How does a small protein grip a surface where greasy side chains sit right beside charged ones? Nonpolar groups favor burial, while charges resist leaving water unless they find a partner. That is the problem posed by this site on the polymerase beta nucleotidyltransferase domain-containing protein from Rhodopila globiformis, where a helical stretch mixes arginines with phenylalanine, alanine and leucine.

Target sequence: MGSSAELLQRFRRDAERLYPVRLDRAILFGSRARGDAREDSDWDIALFIADFDRGRESRPLNFLCADYRLRGLKVSAIGLPTNRHGVDPGLLKHIDHDGVSL

The starting design is a 93-residue minibinder that faces the site with four strands and their loops.

Starting sequence: MKGLFIAITSPVGLTEEEAKEIAKEILKILKKFGIKEKNIEIEIKKGATPKEGDINILIKKKLSEKTRKKLEKELKKFAKSKKDLELDFKVLK

The two are predicted to dock like this:
Amino acid sequence: MGSSAELLQRFRRDAERLYPVRLDRAILFGSRARGDAREDSDWDIALFIADFDRGRESRPLNFLCADYRLRGLKVSAIGLPTNRHGVDPGLLKHIDHDGVSL
Amino acid sequence: MKGLFIAITSPVGLTEEEAKEIAKEILKILKKFGIKEKNIEIEIKKGATPKEGDINILIKKKLSEKTRKKLEKELKKFAKSKKDLELDFKVLK
């Protein structure tokens, strides 16, 4: 089993393959990014994906997250449109303030 | 490793509180099938807005095809008893 850093990089690459050419950036945020996470804390990841449609496109991402949870990395990833349209300002503030690029 | 992924959504949206209550009811169903909590992960999936909560449930245990089909049928009956719940299942390898 690889380190969390290795698994996160694999997750990032798998997410890019899932949304080819469309993945603009992957941002770790939340307690893991701040360094105050508990051992059982999720790895909160925001994926900025061009023209992302939550209703039609979230399922493959959710399956990918489930696969990584079976491998021991508790990934909680959310797809967001790259133009940020319709995204909760509070969520964006946390991502912008605490986020670390993968 | 093998498991069953269950996605629960509502086209009218779920708040976090609503999603937690639904997840509790689903846990009761899973316990009836002998699935121990240590083999269950529940994520109240955050969306782009607070009203876009989804429920993702991962059963980290291989189920026989017979048990899986019975569980899926029971969960579908639960979803019909609730307004606008939609279920998807994926067997994970």

Every structure and outcome here is a prediction, and none comes from a measurement. In each step, a script makes substitutions in the best binder so far, called the parent. They carry forward only when the variant becomes the new parent.

## Step 1: Positions 27 and 52

Q: What does Leu27→Lys + Glu52→Asp do? Leu27 has no stable target contact, while Glu52 forms a salt bridge with target Arg54.

A: Predicted binding is essentially unchanged, and the parent stays. Asp52 still rests against Arg54, trading the salt bridge for a backbone hydrogen bond, which may roughly compensate.

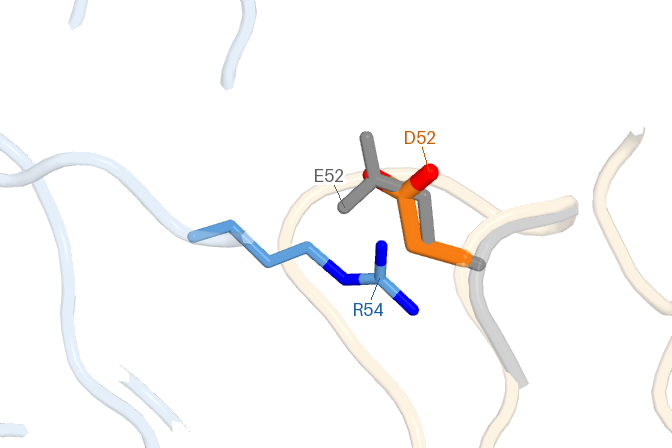
Glu52→Asp beside target Arg54, with the old side chain gray, the new one orange and the target blue. In every panel, a dashed line is a polar contact in that particular model; the discussion ignores those that don't recur across predictions.

## Step 2: Rearranging charges

Q: What about Thr9→Glu + Glu43→Arg + Glu52→Trp? Thr9 grazes target Arg59, Glu43 pairs with target Arg69 and hydrogen-bonds to Ser76 near Asp42, and Glu52 pairs with target Arg54.

A: Predicted affinity holds about level, so the parent remains. Glu9 gains a salt bridge to Arg59, but Arg43 faces a like charge in Arg69 and Trp52 finds no lasting partner. Gains and losses may cancel.

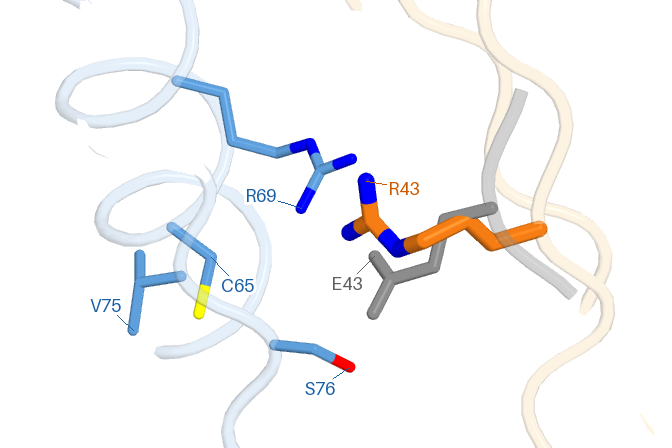
Glu43→Arg near target Arg69 and Ser76.

## Step 3: Positions 5, 45 and 60

Q: How does Phe5→Met + Lys45→Glu + Lys60→Val fare? Phe5 covers target Asn62, Phe63 and Ala66. Lys45 hydrogen-bonds to target Asn62 and the Ala77 backbone, and Lys60 touches target Leu70.

A: Predicted affinity falls sharply, and no reliable binding arrangement emerges. One suspect is Glu45, which cannot donate hydrogen bonds as lysine does.

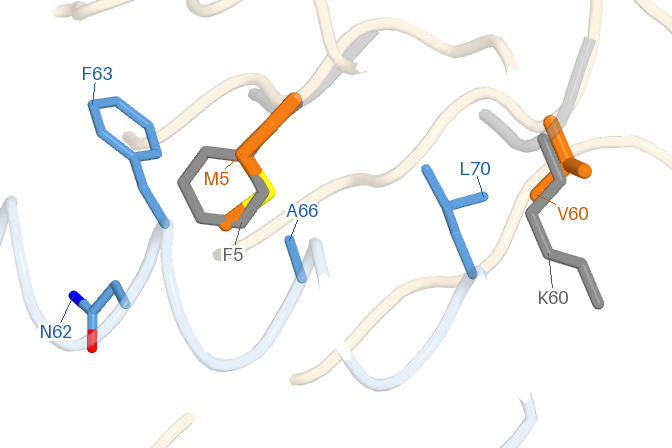
Phe5→Met + Lys60→Val with target Asn62, Phe63, Ala66 and Leu70.

## Step 4: Three nonpolar replacements

Q: Glu52 pairs with target Arg54, while Leu58 and Lys60 lean on target Leu70. What follows from Glu52→Trp + Leu58→Ile + Lys60→Leu?

A: Predicted binding is reduced. The binder's placement is uncertain, so contacts cannot explain why.

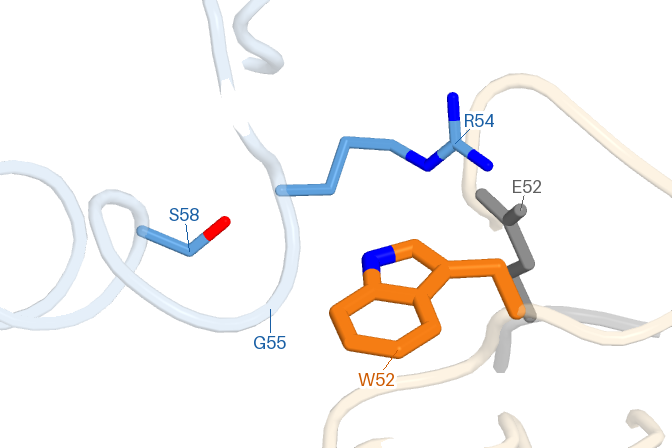
Glu52→Trp near target Arg54, Gly55 and Ser58.

## Step 5: Two acids and a leucine

Q: What happens with Glu41→Arg + Asp88→Gln + Leu92→Phe? The binder's two acids pair with target Arg69 and Arg59, respectively, and Leu92 touches target Ala66 and Leu70.

A: The set is predicted to impair binding severely. No dependable complex is available to inspect, but removing two acids opposite arginines plausibly spoils the charge match.

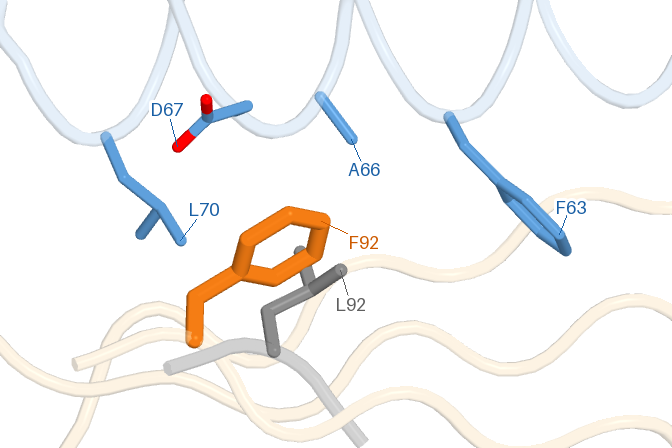
Leu92→Phe among target Phe63, Ala66, Asp67 and Leu70.

## Step 6: Positions 46 and 58

Q: Lys46 brushes target Ile78, and Leu58 meets target Leu70. How does Lys46→Glu + Leu58→Tyr compare?

A: Predicted affinity falls, leaving the binding geometry unresolved. Tyrosine's hydroxyl may be awkward beside a nonpolar patch, though the charge reversal could also matter.

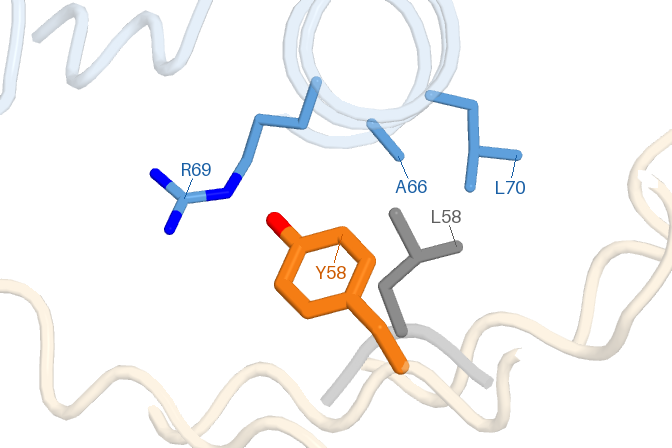
Leu58→Tyr beside target Ala66, Arg69 and Leu70.

## Step 7: Moving a ring

Q: What does Phe5→Leu + Leu58→Phe + Leu92→Met do? Phe5 contacts target Asn62, Phe63 and Ala66. Both leucines touch target Leu70, and Leu92 also reaches Ala66.

A: Predicted binding is improved, and this becomes the parent. Leu5 sits against Phe63 and Ala66, Phe58 against target Ala66 and Arg69, and Met92 against Leu70. Binder Ala7 also gains contact with Phe63. Redistributing bulk may seat the sheet better, although no single substitution can take the credit.

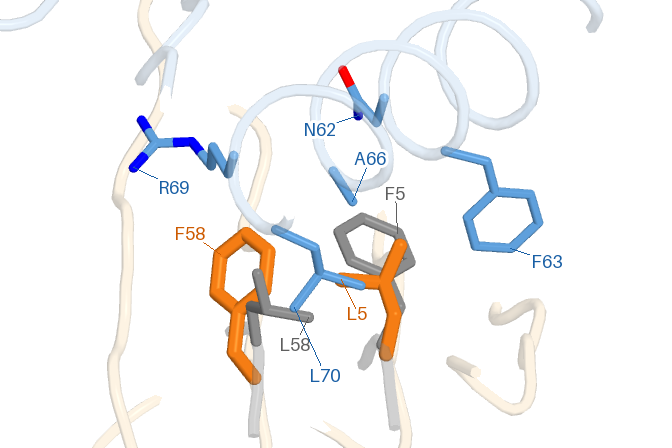
Phe5→Leu + Leu58→Phe facing target Phe63, Ala66, Arg69 and Leu70.

## Step 8: Positions 5, 52 and 92

Q: How about Leu5→Lys + Glu52→Asp + Met92→Ile? Leu5 touches target Phe63 and Ala66, Glu52 pairs with target Arg54, and Met92 meets target Leu70.

A: Predicted binding is greatly reduced, with no trustworthy placement. Asp52 was tolerated earlier, so suspicion falls on the other two, perhaps on lysine's charge in this parent's nonpolar surroundings.

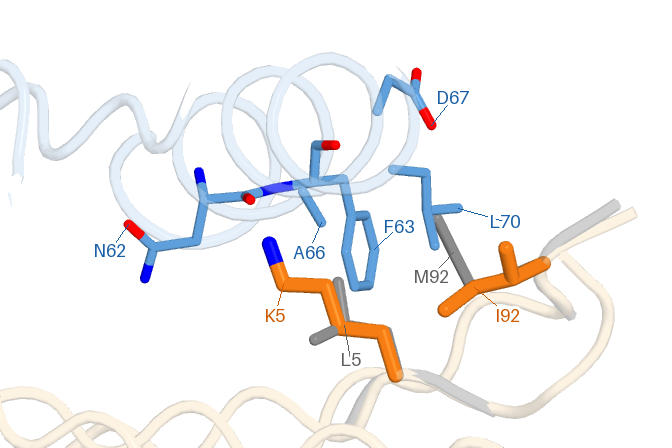
Leu5→Lys + Met92→Ile overlaid on the parent's pose, near target Phe63, Ala66, Asp67 and Leu70.

## Step 9: Positions 7 and 45

Q: Ala7 nestles against target Arg59 and Phe63, while Lys45 links target Asn62 and the Ala77 backbone. What comes of Ala7→Gly + Lys45→Gln?

A: Predicted affinity falls steeply. Gly7 hardly reaches Phe63, and Gln45 keeps Asn62 but loses Ala77. Both alanine's methyl group and lysine's reach may matter.

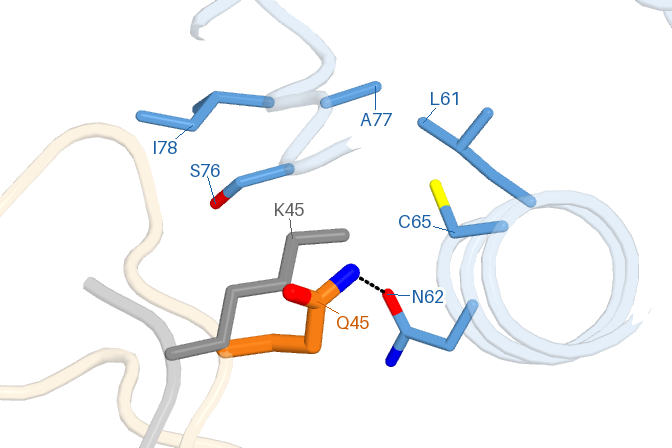
Lys45→Gln near target Asn62, Ser76 and Ala77.

## Step 10: Positions 27, 52 and 91

Q: What does Leu27→Lys + Glu52→Asp + Val91→Ser bring? Of the three, only Glu52 steadily contacts the target, at Arg54.

A: Predicted affinity rises, and all three carry forward. Asp52 keeps the salt bridge, while Lys27 and Ser91 make no stable target contact. The contacts do not explain the gain. Since the first two substitutions were neutral in step 1, Ser91 or the changed parent may be responsible.

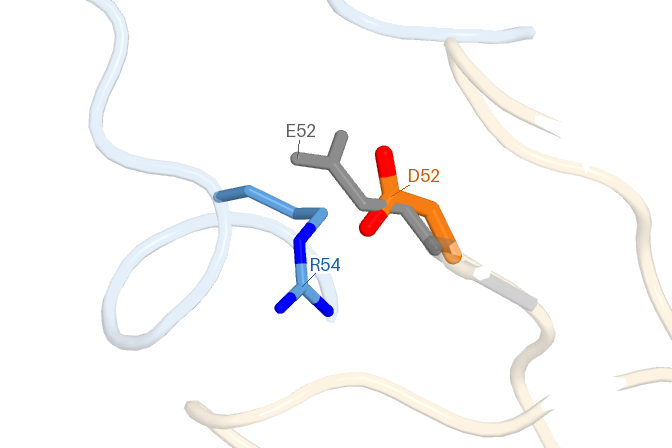
Glu52→Asp next to target Arg54.

## Step 11: Two aromatic replacements

Q: Phe58 now spans target Ala66, Arg69 and Leu70, and binder Asp88 pairs with target Arg59 while touching Phe63. What about Phe58→Tyr + Asp88→Phe?

A: The pair is predicted to impair binding greatly. Tyr58 loses Leu70, and Phe88 touches Arg59 without a salt bridge. Binder Leu5 and Ala7 lose contacts too, suggesting that the disturbance spreads across the sheet.

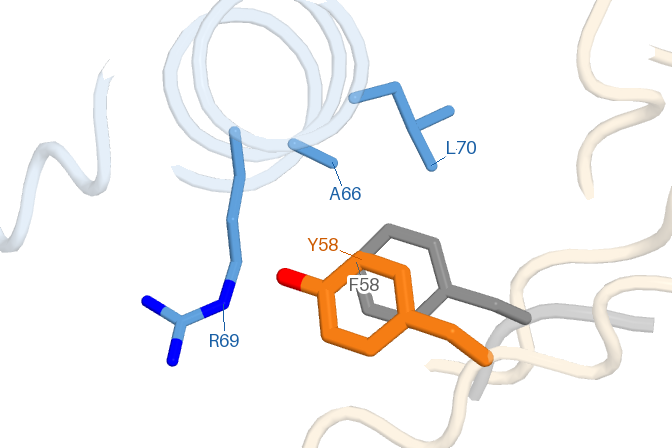
Phe58→Tyr against target Ala66, Arg69 and Leu70.

## Step 12: Along the fourth strand

Q: How does Lys90→Arg + Met92→Ile fare? Lys90 lies on target Phe63 and pairs with Asp67, while Met92 touches target Leu70.

A: Predicted binding is improved, giving a new parent. Arg90 keeps Phe63 without the salt bridge, and Ile92 keeps Leu70. The contacts offer no clear cause, though beta-branched isoleucine may help by favoring the strand conformation.

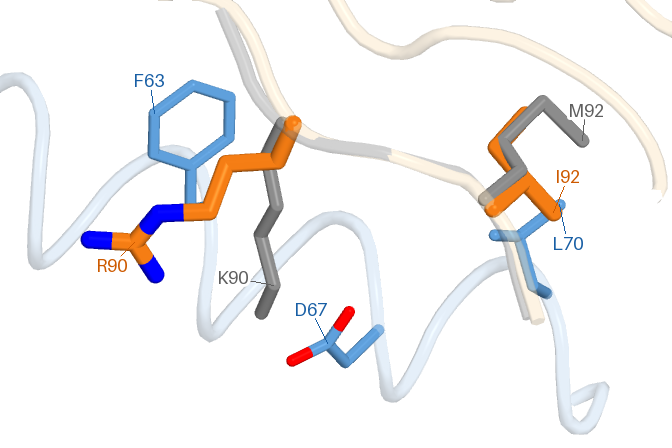
Lys90→Arg + Met92→Ile with target Phe63, Asp67 and Leu70.

## Step 13: Positions 48, 52 and 88

Q: What follows from Ala48→Lys + Asp52→Gln + Asp88→Tyr? Ala48 touches target Val87 and shares a backbone hydrogen bond with target Asp88. The binder's Asp52 and Asp88 pair with target Arg54 and Arg59, respectively.

A: Predicted affinity falls a long way, and the complex is poorly defined. Losing both acids is a plausible cause, as is crowding at position 48.

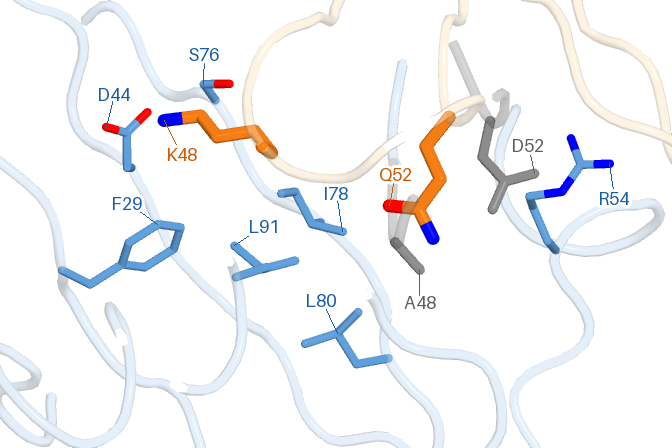
Ala48→Lys + Asp52→Gln overlaid on the parent's pose, near target Arg54, Ile78 and Leu80.

## Step 14: Positions 45 and 86

Q: Lys45 touches target Asn62 and bonds to the Ala77 backbone, and Glu86 pairs with target Arg59. What does Lys45→Ala + Glu86→Gln do?

A: Predicted binding is strongly reduced. Ala45 only skims Asn62, and Gln86 replaces the salt bridge with a hydrogen bond. As in step 9, the missing link to Ala77 probably contributes.

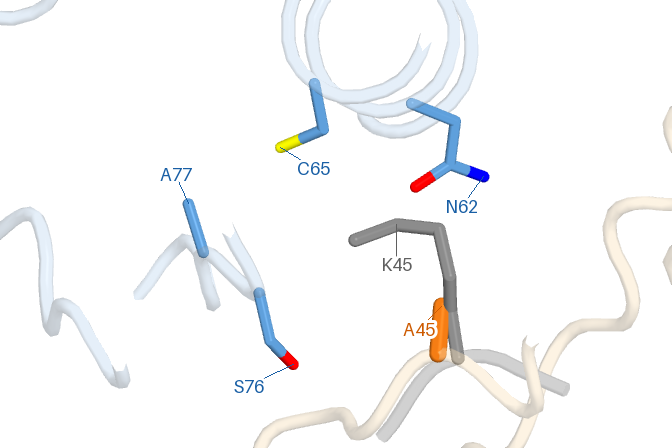
Lys45→Ala near target Asn62 and Ala77.

## Step 15: Positions 48, 54 and 56

Q: What about Ala48→Ile + Asp54→Gln + Asn56→Leu? Ala48 adjoins target Val87 and Asp88, while binder Asp54 and Asn56 hydrogen-bond to target Asn62.

A: This is predicted to impair binding heavily, and no convincing arrangement appears. Leucine's side chain cannot hydrogen-bond and isoleucine may crowd the loop, so either could contribute.

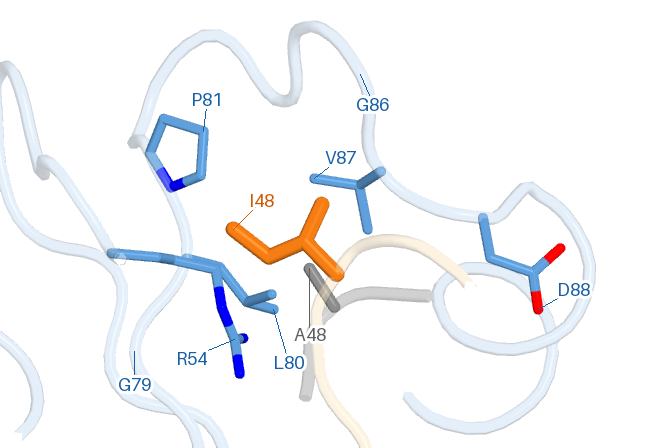
Ala48→Ile beside target Gly86, Val87 and Asp88.

## Step 16: Positions 5, 89 and 92

Q: Leu5 contacts target Phe63 and Ala66, Phe89 grazes that same Phe63, and Ile92 meets target Leu70. How does Leu5→Lys + Phe89→Leu + Ile92→Leu compare?

A: Predicted affinity falls sharply, with the geometry too uncertain to assign contacts. Lysine may fit poorly among its present neighbors, or losing Phe89 may disturb the binder's fold.

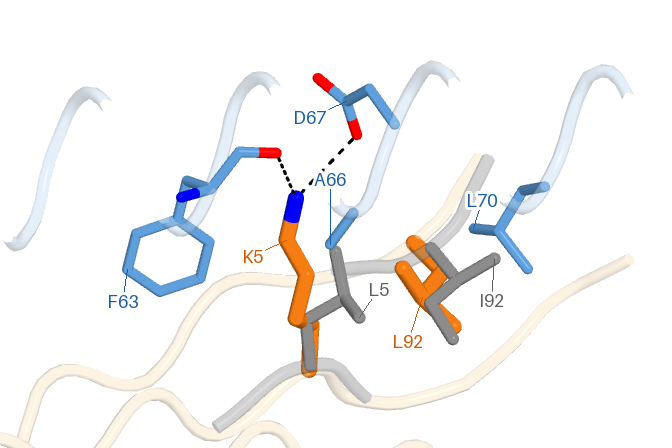
Leu5→Lys + Ile92→Leu facing target Phe63, Ala66, Asp67 and Leu70.

## Step 17: Positions 7 and 60

Q: What happens with Ala7→Asp + Lys60→Ile? Ala7 sits against target Arg59 and Phe63, and Lys60 now lacks a steady target contact.

A: Predicted binding is reduced, even though Asp7 adds a salt bridge to Arg59 and a hydrogen bond to target Asn62. Ile60 merely brushes target Leu70, and binder Thr9 loses Arg59. Stripping water from the new carboxylate may cost more than its bonds repay.

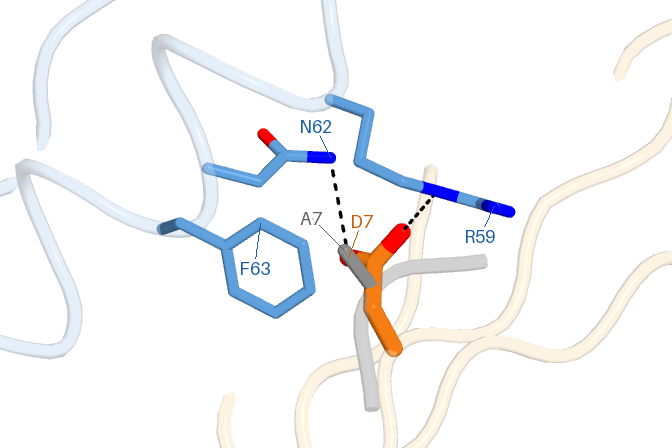
Ala7→Asp among target Arg59, Asn62 and Phe63.

## Step 18: Positions 5 and 58

Q: Leu5 touches target Phe63 and Ala66, and Phe58 covers target Ala66, Arg69 and Leu70. What does Leu5→Lys + Phe58→Leu do?

A: The pair is predicted to improve binding and enters the parent. Lys5 lies along Phe63 and forms a salt bridge with target Asp67, while Leu58 touches Leu70. Both earlier Lys5 variants retained Phe58, so the smaller leucine may give lysine room to settle.

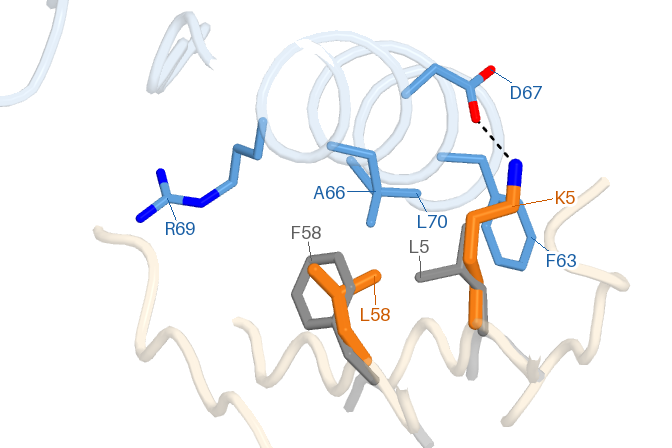
Leu5→Lys + Phe58→Leu with target Phe63, Asp67 and Leu70.

## Step 19: Positions 58 and 90

Q: How does Leu58→Phe + Arg90→Tyr fare? Leu58 rests on target Leu70, and Arg90 on target Phe63.

A: Predicted binding is greatly reduced, with no reliable placement. This fits a conflict between binder Lys5 and Phe58, although Tyr90 could also be responsible.

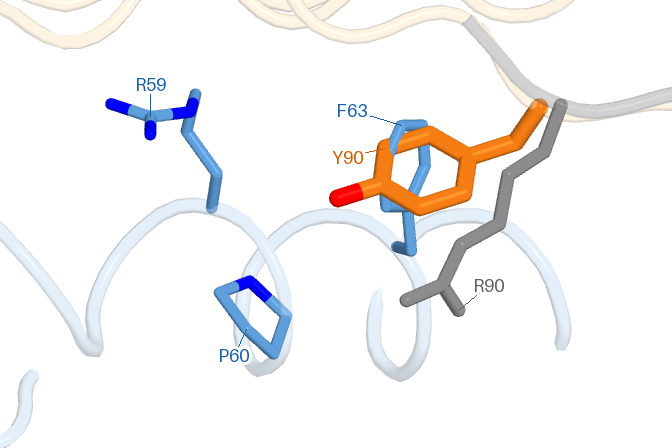
Arg90→Tyr overlaid on the parent's pose, near target Arg59, Pro60 and Phe63.

## What the target wants

The best design comes from step 18, with a confidently modelled interface and predicted binding greatly improved over the start. It carries Phe5→Lys + Leu27→Lys + Glu52→Asp + Lys90→Arg + Val91→Ser + Leu92→Ile.

Final sequence: MKGLKIAITSPVGLTEEEAKEIAKEIKKILKKFGIKEKNIEIEIKKGATPKDGDINILIKKKLSEKTRKKLEKELKKFAKSKKDLELDFRSIK

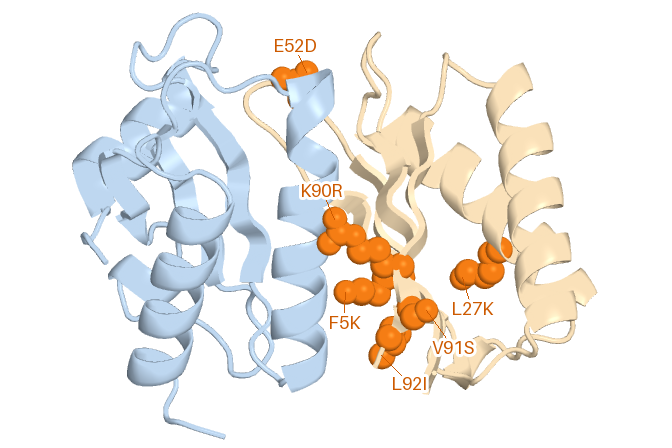
The final complex, with the target pale blue, the binder pale orange and side chains that differ from the start as orange spheres.

The predictions favor acids opposite the target's arginines: binder Asp52 for Arg54, Glu86 and Asp88 for Arg59, and Glu41 and Glu43 for Arg69. Around target Phe63, they favor a small Ala7 and the long side chains of Lys5 and Arg90, with Lys5 also reaching target Asp67. Aliphatic Leu58 and Ile92 suit target Leu70.

They also favor keeping the binder's hydrogen bonds: Lys45 to the target's Ala77 backbone, Asp54 and Asn56 to target Asn62, and the backbone of a small Ala48 to target Asp88.

Because substitutions came in groups, the cautions are inferences. The predictions disfavor removing the acid at binder position 88, replacing Lys45, enlarging Ala48, placing glycine or aspartate at position 7, and using tyrosine at 58. They also suggest choosing positions 5 and 58 together, pairing lysine at 5 with leucine at 58 and avoiding phenylalanine there alongside it.